# Designing a minibinder against a Xanthomonadaceae heme oxygenase

The target is a heme oxygenase from Xanthomonadaceae, a member of the enzyme family that breaks open the heme ring.

Target sequence: MRALMRDSLSVPDYVQVLRRHHAALAGWEQRESAWLHASGDADWRYQPRSPLLEQDLAALRATPPLPAPAPPLPDAGSRWGMLYVVEGARLGGRLIARQLRQRLPDAAPALSYFELGHADPACWRRFQQRLEQALPTPQSRQAAVDGARAMFAHFHTHFALETAA

The site is mostly helical. It includes the target's stretch from Y84 to R103, the region around W124, and an aromatic patch formed by F152, F155, H156 and F159. The binder is an 83-residue helical miniprotein.

Starting binder: MSKIKKLLKELIDLLFEELKKESDNLKENYTEAAAAFKYIGSKFFPEYSEAQEFADKMSEIVDRNKTYEEAKEETKKELDKLV

Backbone model:
């Protein structure tokens, strides 16, 4: 986290972190809205991230950027792999939120995105069970791997645009 | 560089604390740990290959250890190799 590594982390720095996450996620959520809504089961459901990021930006008197285009799907089955990357950020996000509460107390009203899932630690296990049921064949698992690679590269690209101090 | 190393070690401590709350069995949490390492790597390493190498090394350490204490100690030793 380039901005998050600075000794003098500021609210404007954190606004850029939030804006980079929104740019990376909002277009993907818009493209996949119907699929994401239908993807869950009785035990796990997708929770939209872009409304939380928008709420957090508003709490800091900032605006979201234009959404970036979602990464191209290699295959229709690759959606599960992209979703895996987004769901996989939950734990890392909670860890960042704990550091932010210490390093930047003024950001406390704007942690909705990073604290997503703090009240539900078993969410990953339920998602993983859903994912295993959705990917029964080697072909479906390979399509998911391709999607995960595409989404990780997409995330890294947007995070690399953070300004160094 | 010592600031990056210190921050990563703090994140690793927090990671294992959270995983242990979810399950005493480290193996049950391997995939969540791996996903967290990938996300952390993407935030800390400007080069994509460095981020992937970090995530792969940390995940391998978790995969080969049976206890949280062993995994935590070994991940911190691996972090000491960073410049």
């Amino acid at each position: 986290m380039r901005a998050l590594m600075r000794d003098s982390l500021s609210v404007p720095d954190y606004v850029q972190v939030l804006r980079r996450h929104h740019a990376a996620l909002a277009g993907w959520e818009q493209r996949e809205s119907a699929w994401l809504h239908a993807s869950g089961d009785a035990d796990w459901r997708y929770q939209p991230r872009s409304p939380l990021l928008e709420q957090d930006l508003a709490a800091l008197r900032a605006t979201p950027p234009l959404p970036a285009p979602a990464p191209p799907l290699p295959d229709a089955g690759s959606r599960w792999g992209m979703l895996y990357v987004v769901e996989g950020a939950r734990l890392g996000g909670r860890l960042i939120a704990r550091q932010l509460r210490q390093r930047l107390p003024d950001a406390a009203p704007a942690l909705s995105y990073f604290e997503l899932g703090h009240a539900d630690p078993a969410c990953w296990r339920r998602f993983q069970q859903r994912l295993e049921q959705a990917l029964p064949t080697p072909q479906s698992r390979q399509a998911a791997v391709d999607g995960a690679r595409a989404m990780f590269a997409h995330f890294h690209t947007h995070f690399a645009l953070e300004t160094a101090a | 560089m010592s600031k990056i190393k210190k921050l990563l070690k703090e994140l690793i401590d927090l990671l294992f604390e959270e995983l242990k709350k979810e399950s005493d069995n480290l193996k049950e949490n391997y995939t969540e740990a791996a996903a967290a390492f990938k996300y952390i790597g993407s935030k800390f390493f400007p080069e994509y290959s460095e981020a992937q190498e970090f995530a792969d090394k940390m995940s391998e350490i978790v995969d080969r250890n049976k206890t949280y204490e062993e995994a935590k100690e070994e991940t911190k030793k691996e972090l000491d190799k960073l410049v």

All structures and binding outcomes here are computed, not measured. Each trial is compared with the working design, the best one up to that point.

## The target's aromatic patch

Trial 1 changes A to Y at position 51, in binder helix 3, where alanine only grazes target H156. The predicted effect is strongly negative, and the mutation is dropped. No reliable pose emerges, perhaps because a large ring does not fit here.

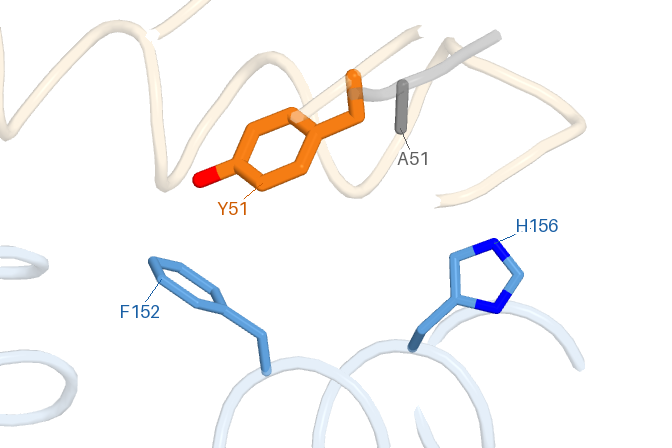
A to Y at position 51 near target F152 and H156, with the old side chain gray, the new one orange and target residues blue. Only one of the repeated predictions is pictured each time, with dashes for its possible hydrogen bonds; only those that persist from model to model count as bonds in the text.

Trial 2 changes Y to T at position 39, in helix 2. The tyrosine hydrogen-bonds to target H21 and lies against A89, G92, I96 and F159. The variant is predicted to bind far worse and is discarded. Its placement is uncertain, but threonine is probably too short to fill the space or reach the histidine.

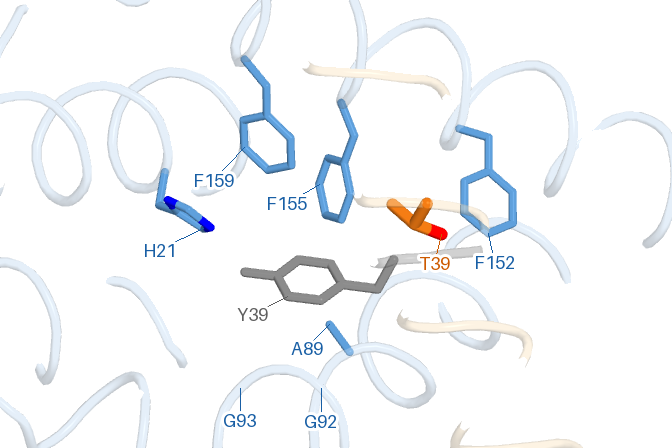
Y to T at position 39, overlaid on the earlier pose, with target H21, A89, G92 and F159.

## Helix 1 and the end of helix 2

Trial 3 changes L to K at position 7, where leucine touches target M5 and Q99. This is predicted to be tolerated, with no gain, so leucine stays. Lysine still reaches target M5, probably with its hydrocarbon stem, though it brings a like charge near R103.

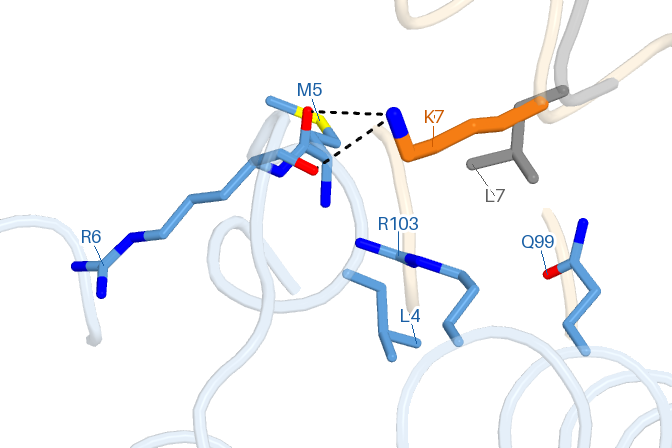
L to K at position 7, with target M5, Q99 and R103.

Trial 4 combines E to D at position 18 with L to M at position 19. Both original residues rest on target L91, and the glutamate forms a salt bridge with R98. The result is a large predicted loss, and neither is kept. The model finds no dependable pose. Aspartate may be too short for the bridge, but the two effects cannot be separated.

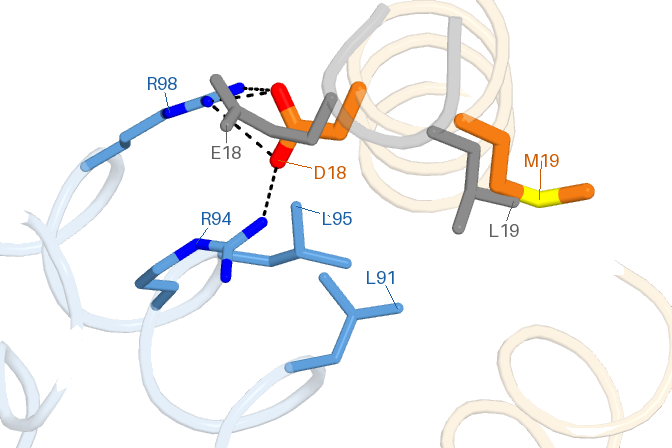
E to D at position 18 and L to M at position 19, with target L91, R94 and R98.

Trial 5 changes S to A at position 42, in helix 2, where serine makes only slight contact with target H156 and F159. The variant is predicted to bind better and becomes the working design. Alanine settles against target F152, F155, H156 and F159, and binder T31 and A35 pick up contacts with target Y84. A methyl group likely suits these rings better than a hydroxyl, and alanine also favors helices.

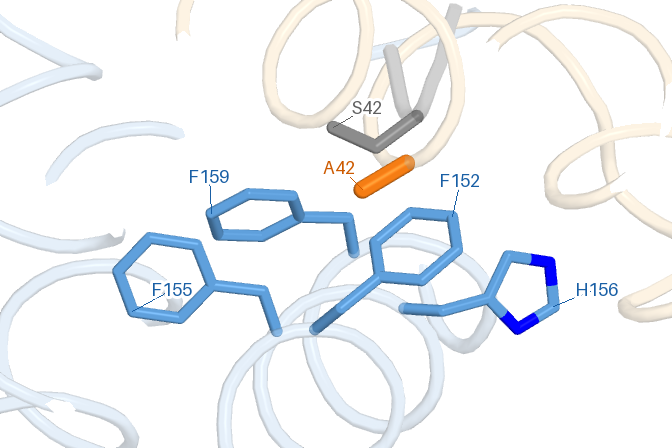
S to A at position 42, with target F152, F155, H156 and F159.

Trial 6 changes E to I at position 22, where glutamate brushes target R94, P121 and R125. This is predicted to be very damaging, so glutamate remains. Isoleucine touches target P121, while binder A42 loses target F155. Removing a negative charge near two arginines may matter, though these small contact changes hardly explain so large a loss.

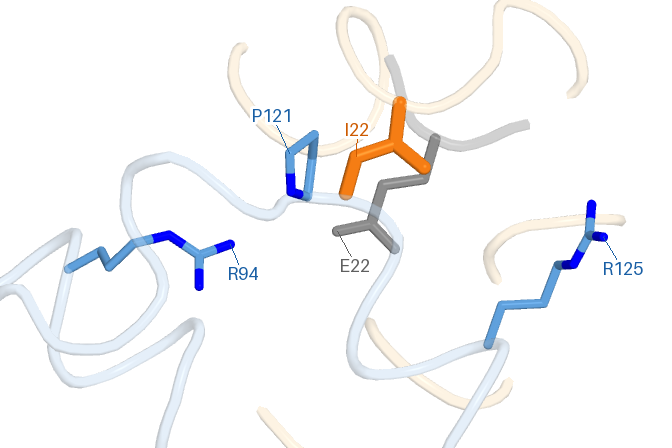
E to I at position 22, with target R94, P121 and R125.

Trial 7 pairs L to E at position 14 with L to M at position 15. Both leucines contact target L95, and the second also meets L91. The predicted effect is positive, and both mutations join the working design. Binder E14 forms a salt bridge with target R98 and a hydrogen bond with Q99, while binder M15 keeps its predecessor's contacts. The new polar links are a plausible cause, although neither mutation is tested alone.

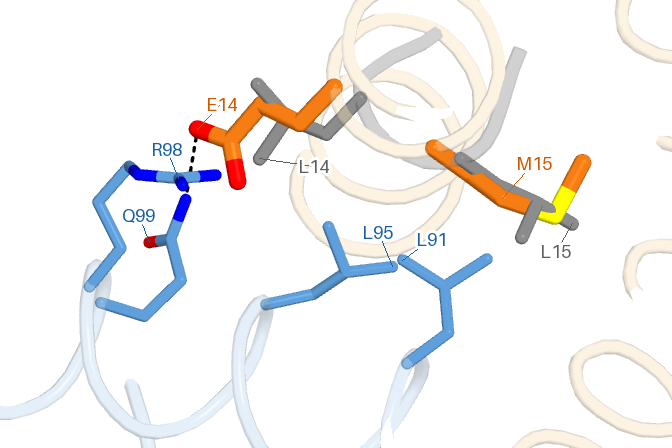
L to E at position 14 and L to M at position 15, with target L91, L95, R98 and Q99.

Trial 8 changes E to Q at position 14 and E to M at position 32. The first glutamate holds target R98 and Q99, and the second lies against L91 and W124. The pair is predicted to bind worse and is set aside. Glutamine touches target R98 without the salt bridge or the bond to Q99, and methionine retains the contacts at position 32. Binder E17 gains a bridge to target R98, but losing two acids on this arginine-rich surface may outweigh it.

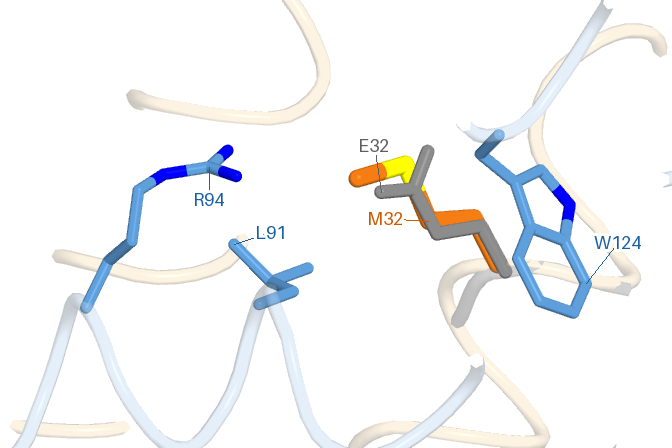
E to M at position 32, with target L91, R94 and W124.

Trial 9 combines K to E at position 6, which has no lasting target contact, with L to F at position 11, which rests on target L95. A large predicted loss follows, and both are dropped. The glutamate also stays clear of the target, while phenylalanine meets I96 and Q99 instead of L95. The ring may be too bulky, though the charge reversal could contribute.

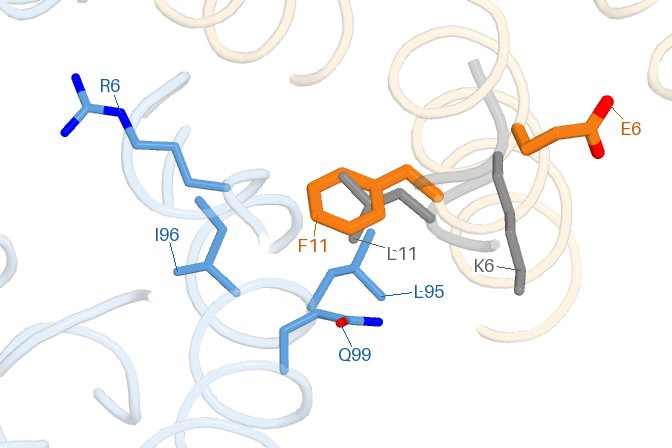
L to F at position 11 and K to E at position 6, with target R6, L95, I96 and Q99.

Trial 10 changes A to K at position 42, where alanine now sits against target F152 and H156. The variant is predicted to bind much worse and is not kept. It has no trustworthy pose; a long, charged side chain is probably hard to accommodate among these rings.

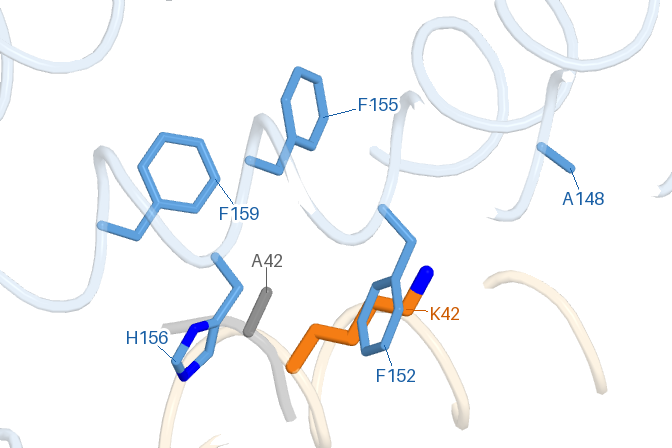
A to K at position 42, overlaid on the earlier pose, with target F152, F155, H156 and F159.

Trial 11 changes K to L at position 43, where lysine lies along target I96 and F159. This is predicted to be advantageous and is carried forward. Leucine keeps both contacts and adds target M1. Binder L11 and F44 also reach target I96, and binder Y39 reaches target F155. Leucine likely completes a hydrophobic cluster without the cost of burying a charge.

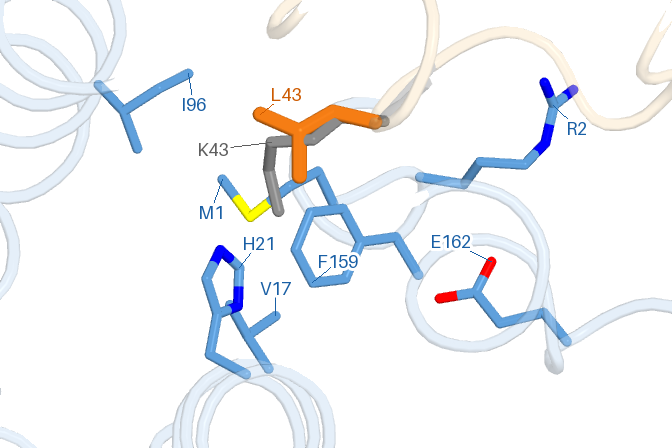
K to L at position 43, with target M1, I96 and F159.

## The interface margins and the face of helix 2

Trial 12 pairs E to R at position 10 with K to R at position 38. The glutamate hydrogen-bonds to target Q99 and forms a salt bridge with R103, and the lysine leans on F152. The predicted effect is neutral, so the working design is unchanged. Binder R10 loses both polar links, while binder R38 keeps target F152 and adds a hydrogen bond to Y84. The changes may offset each other, or each may matter little.

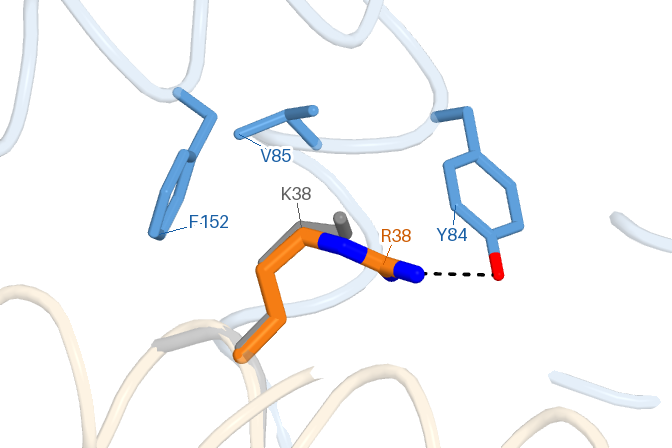
K to R at position 38, with target Y84, V85 and F152.

Trial 13 changes T to K at position 31 and A to F at position 42. Threonine lies against target W124 and Q128 and hydrogen-bonds to both, while alanine contacts F152 and H156. Together the mutations are predicted to be highly damaging, and neither is retained. Lysine gains a salt bridge with target E132 but gives up both hydrogen bonds. Phenylalanine keeps alanine's partners, yet binder Y39 loses target F155 and F159, which suggests crowding. Either mutation could be responsible.

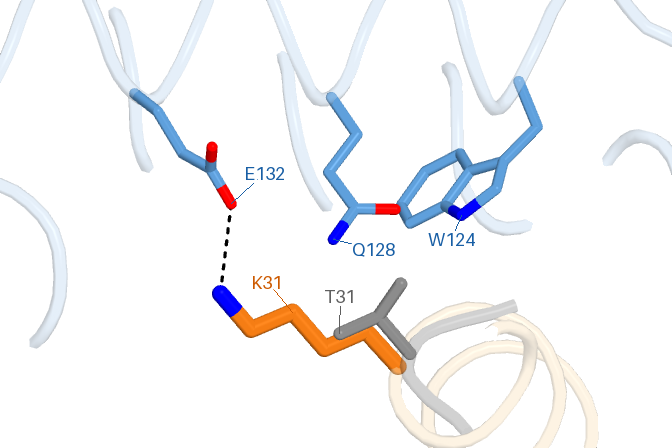
T to K at position 31, with target W124, Q128 and E132.

Trial 14 changes E to S at position 47, a loop residue that scarcely meets target H156. Predicted binding is about the same, and glutamate stays. The variant gains a backbone hydrogen bond to target H156, which apparently adds little.

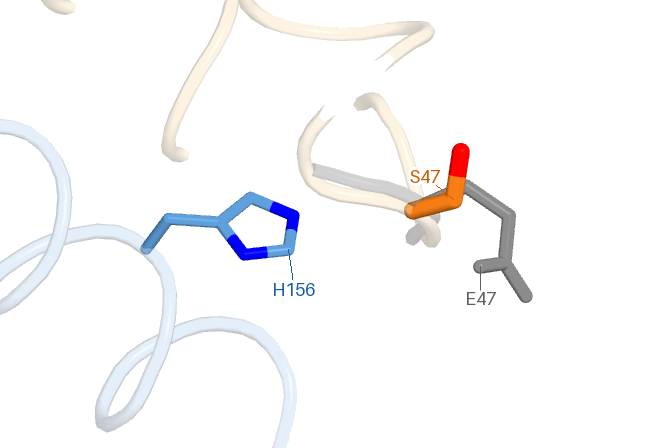
E to S at position 47, with target H156.

Trial 15 changes I to L at position 4, where isoleucine touches target M5. The mutation is predicted to be tolerated but offers no advantage and is not adopted. Leucine makes the same contact, as might be expected from its similar size and hydrophobicity.

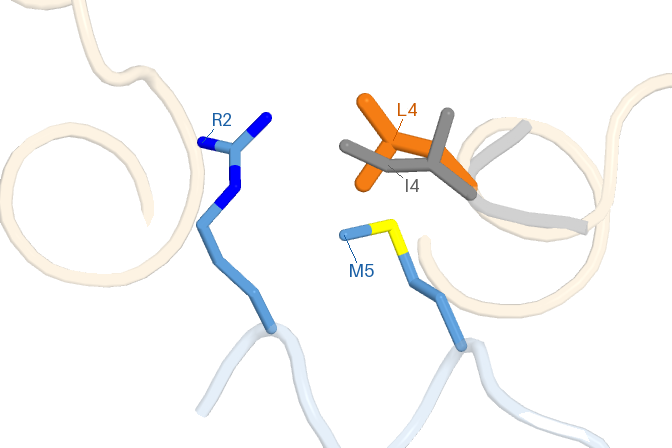
I to L at position 4, with target R2 and M5.

Trial 16 changes E to A at position 28, where glutamate forms a salt bridge with target R125. There is essentially no predicted change, and the working design stands. Alanine makes no steady target contact, so the bridge seems dispensable, perhaps because water competes for it.

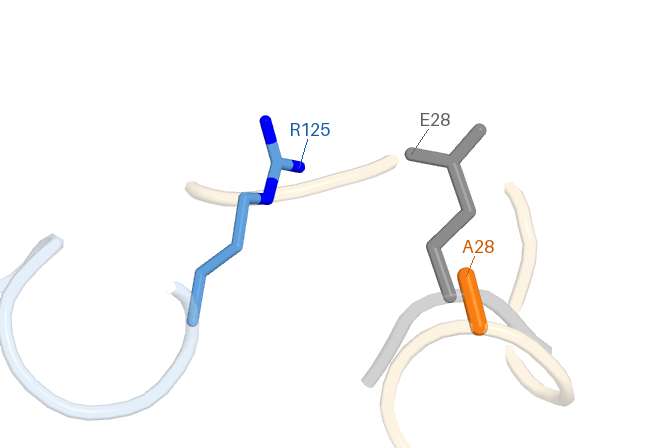
E to A at position 28, with target R125.

Trial 17 changes A to M at position 36, where alanine rests on target L91. The outcome is a predicted loss, so alanine remains. Methionine reaches target L91 and L95, but binder M15 and L19 lose target L91, and binder T31 no longer lies snugly against target W124. The larger side chain seems to gain contact by displacing its neighbors.

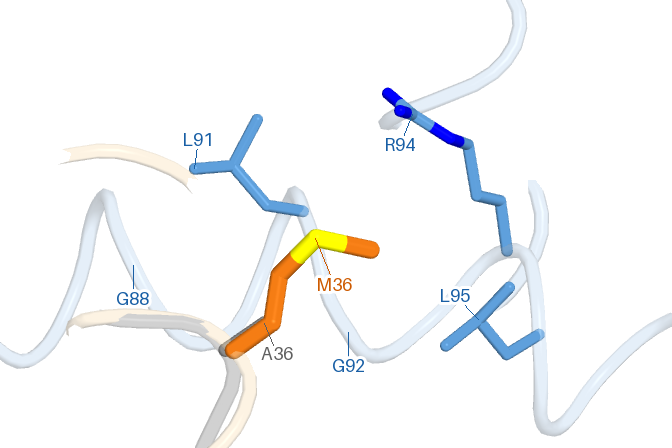
A to M at position 36, with target L91 and L95.

Trial 18 changes A to R at position 42, where alanine contacts target F152 and H156. The variant is predicted to bind worse and is dropped. Arginine keeps both partners, adds target F159 and hydrogen-bonds to H156, but binder Y39 loses target F155 and F159. Crowding is again a likely cause, though the contacts do not show why arginine costs less than lysine.

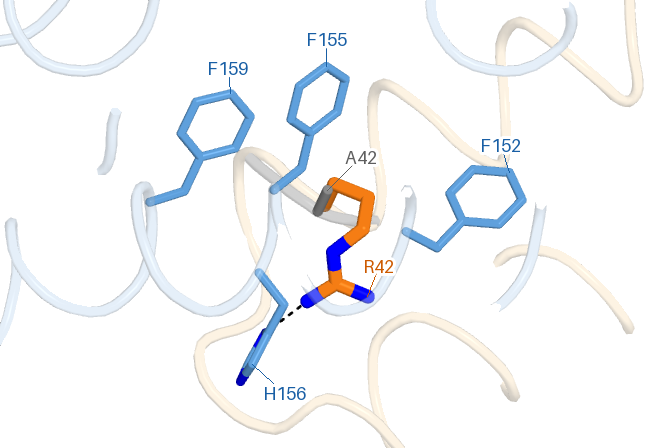
A to R at position 42, with target F152, F155, H156 and F159.

## The complete interface

The best design overall comes from trial 11. It carries L to E at position 14, L to M at position 15, S to A at position 42 and K to L at position 43. It is predicted to bind far better than the starting design, and its interface is modelled with confidence.

Final binder: MSKIKKLLKELIDEMFEELKKESDNLKENYTEAAAAFKYIGALFFPEYSEAQEFADKMSEIVDRNKTYEEAKEETKKELDKLV

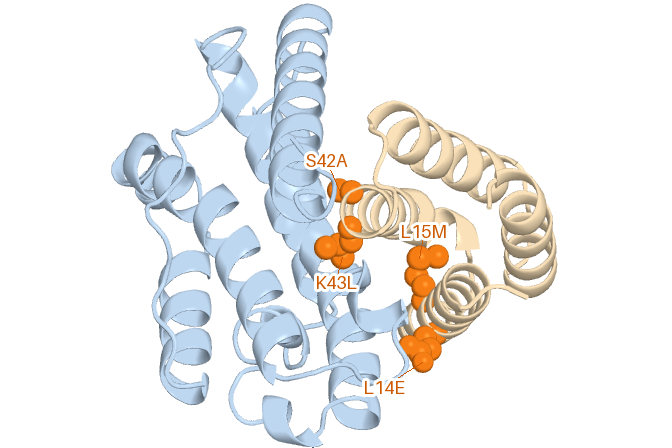
The final complex, with the target pale blue, the binder pale orange and side chains that differ from the start as orange spheres.

The predictions favor a close-fitting helix 2. Binder Y39 supplies a ring that lies across target A89 and G92 and hydrogen-bonds to H21. Position 42 does best with small, nonpolar alanine against the aromatic patch, and position 43 with leucine against target M1, I96 and F159. Positions 36 and 51 also favor alanine over the larger residues tried.

Along helix 1, the predictions favor aliphatic side chains facing target L91 and L95, flanked by glutamates at binder positions 14, 18 and 22 near target R94 and R98. Support for binder L11, E14, M15, E18 and L19 comes from paired mutations and is less certain, as is the case for keeping binder T31 against target W124 and Q128. Binder positions 4, 7, 28 and 47 tolerate the substitutions tried.

The changes to avoid, according to the predictions, are shrinking binder Y39, removing the acids near target R94 and R98, and adding bulk where alanine already fits, even when the larger residue makes more contacts of its own.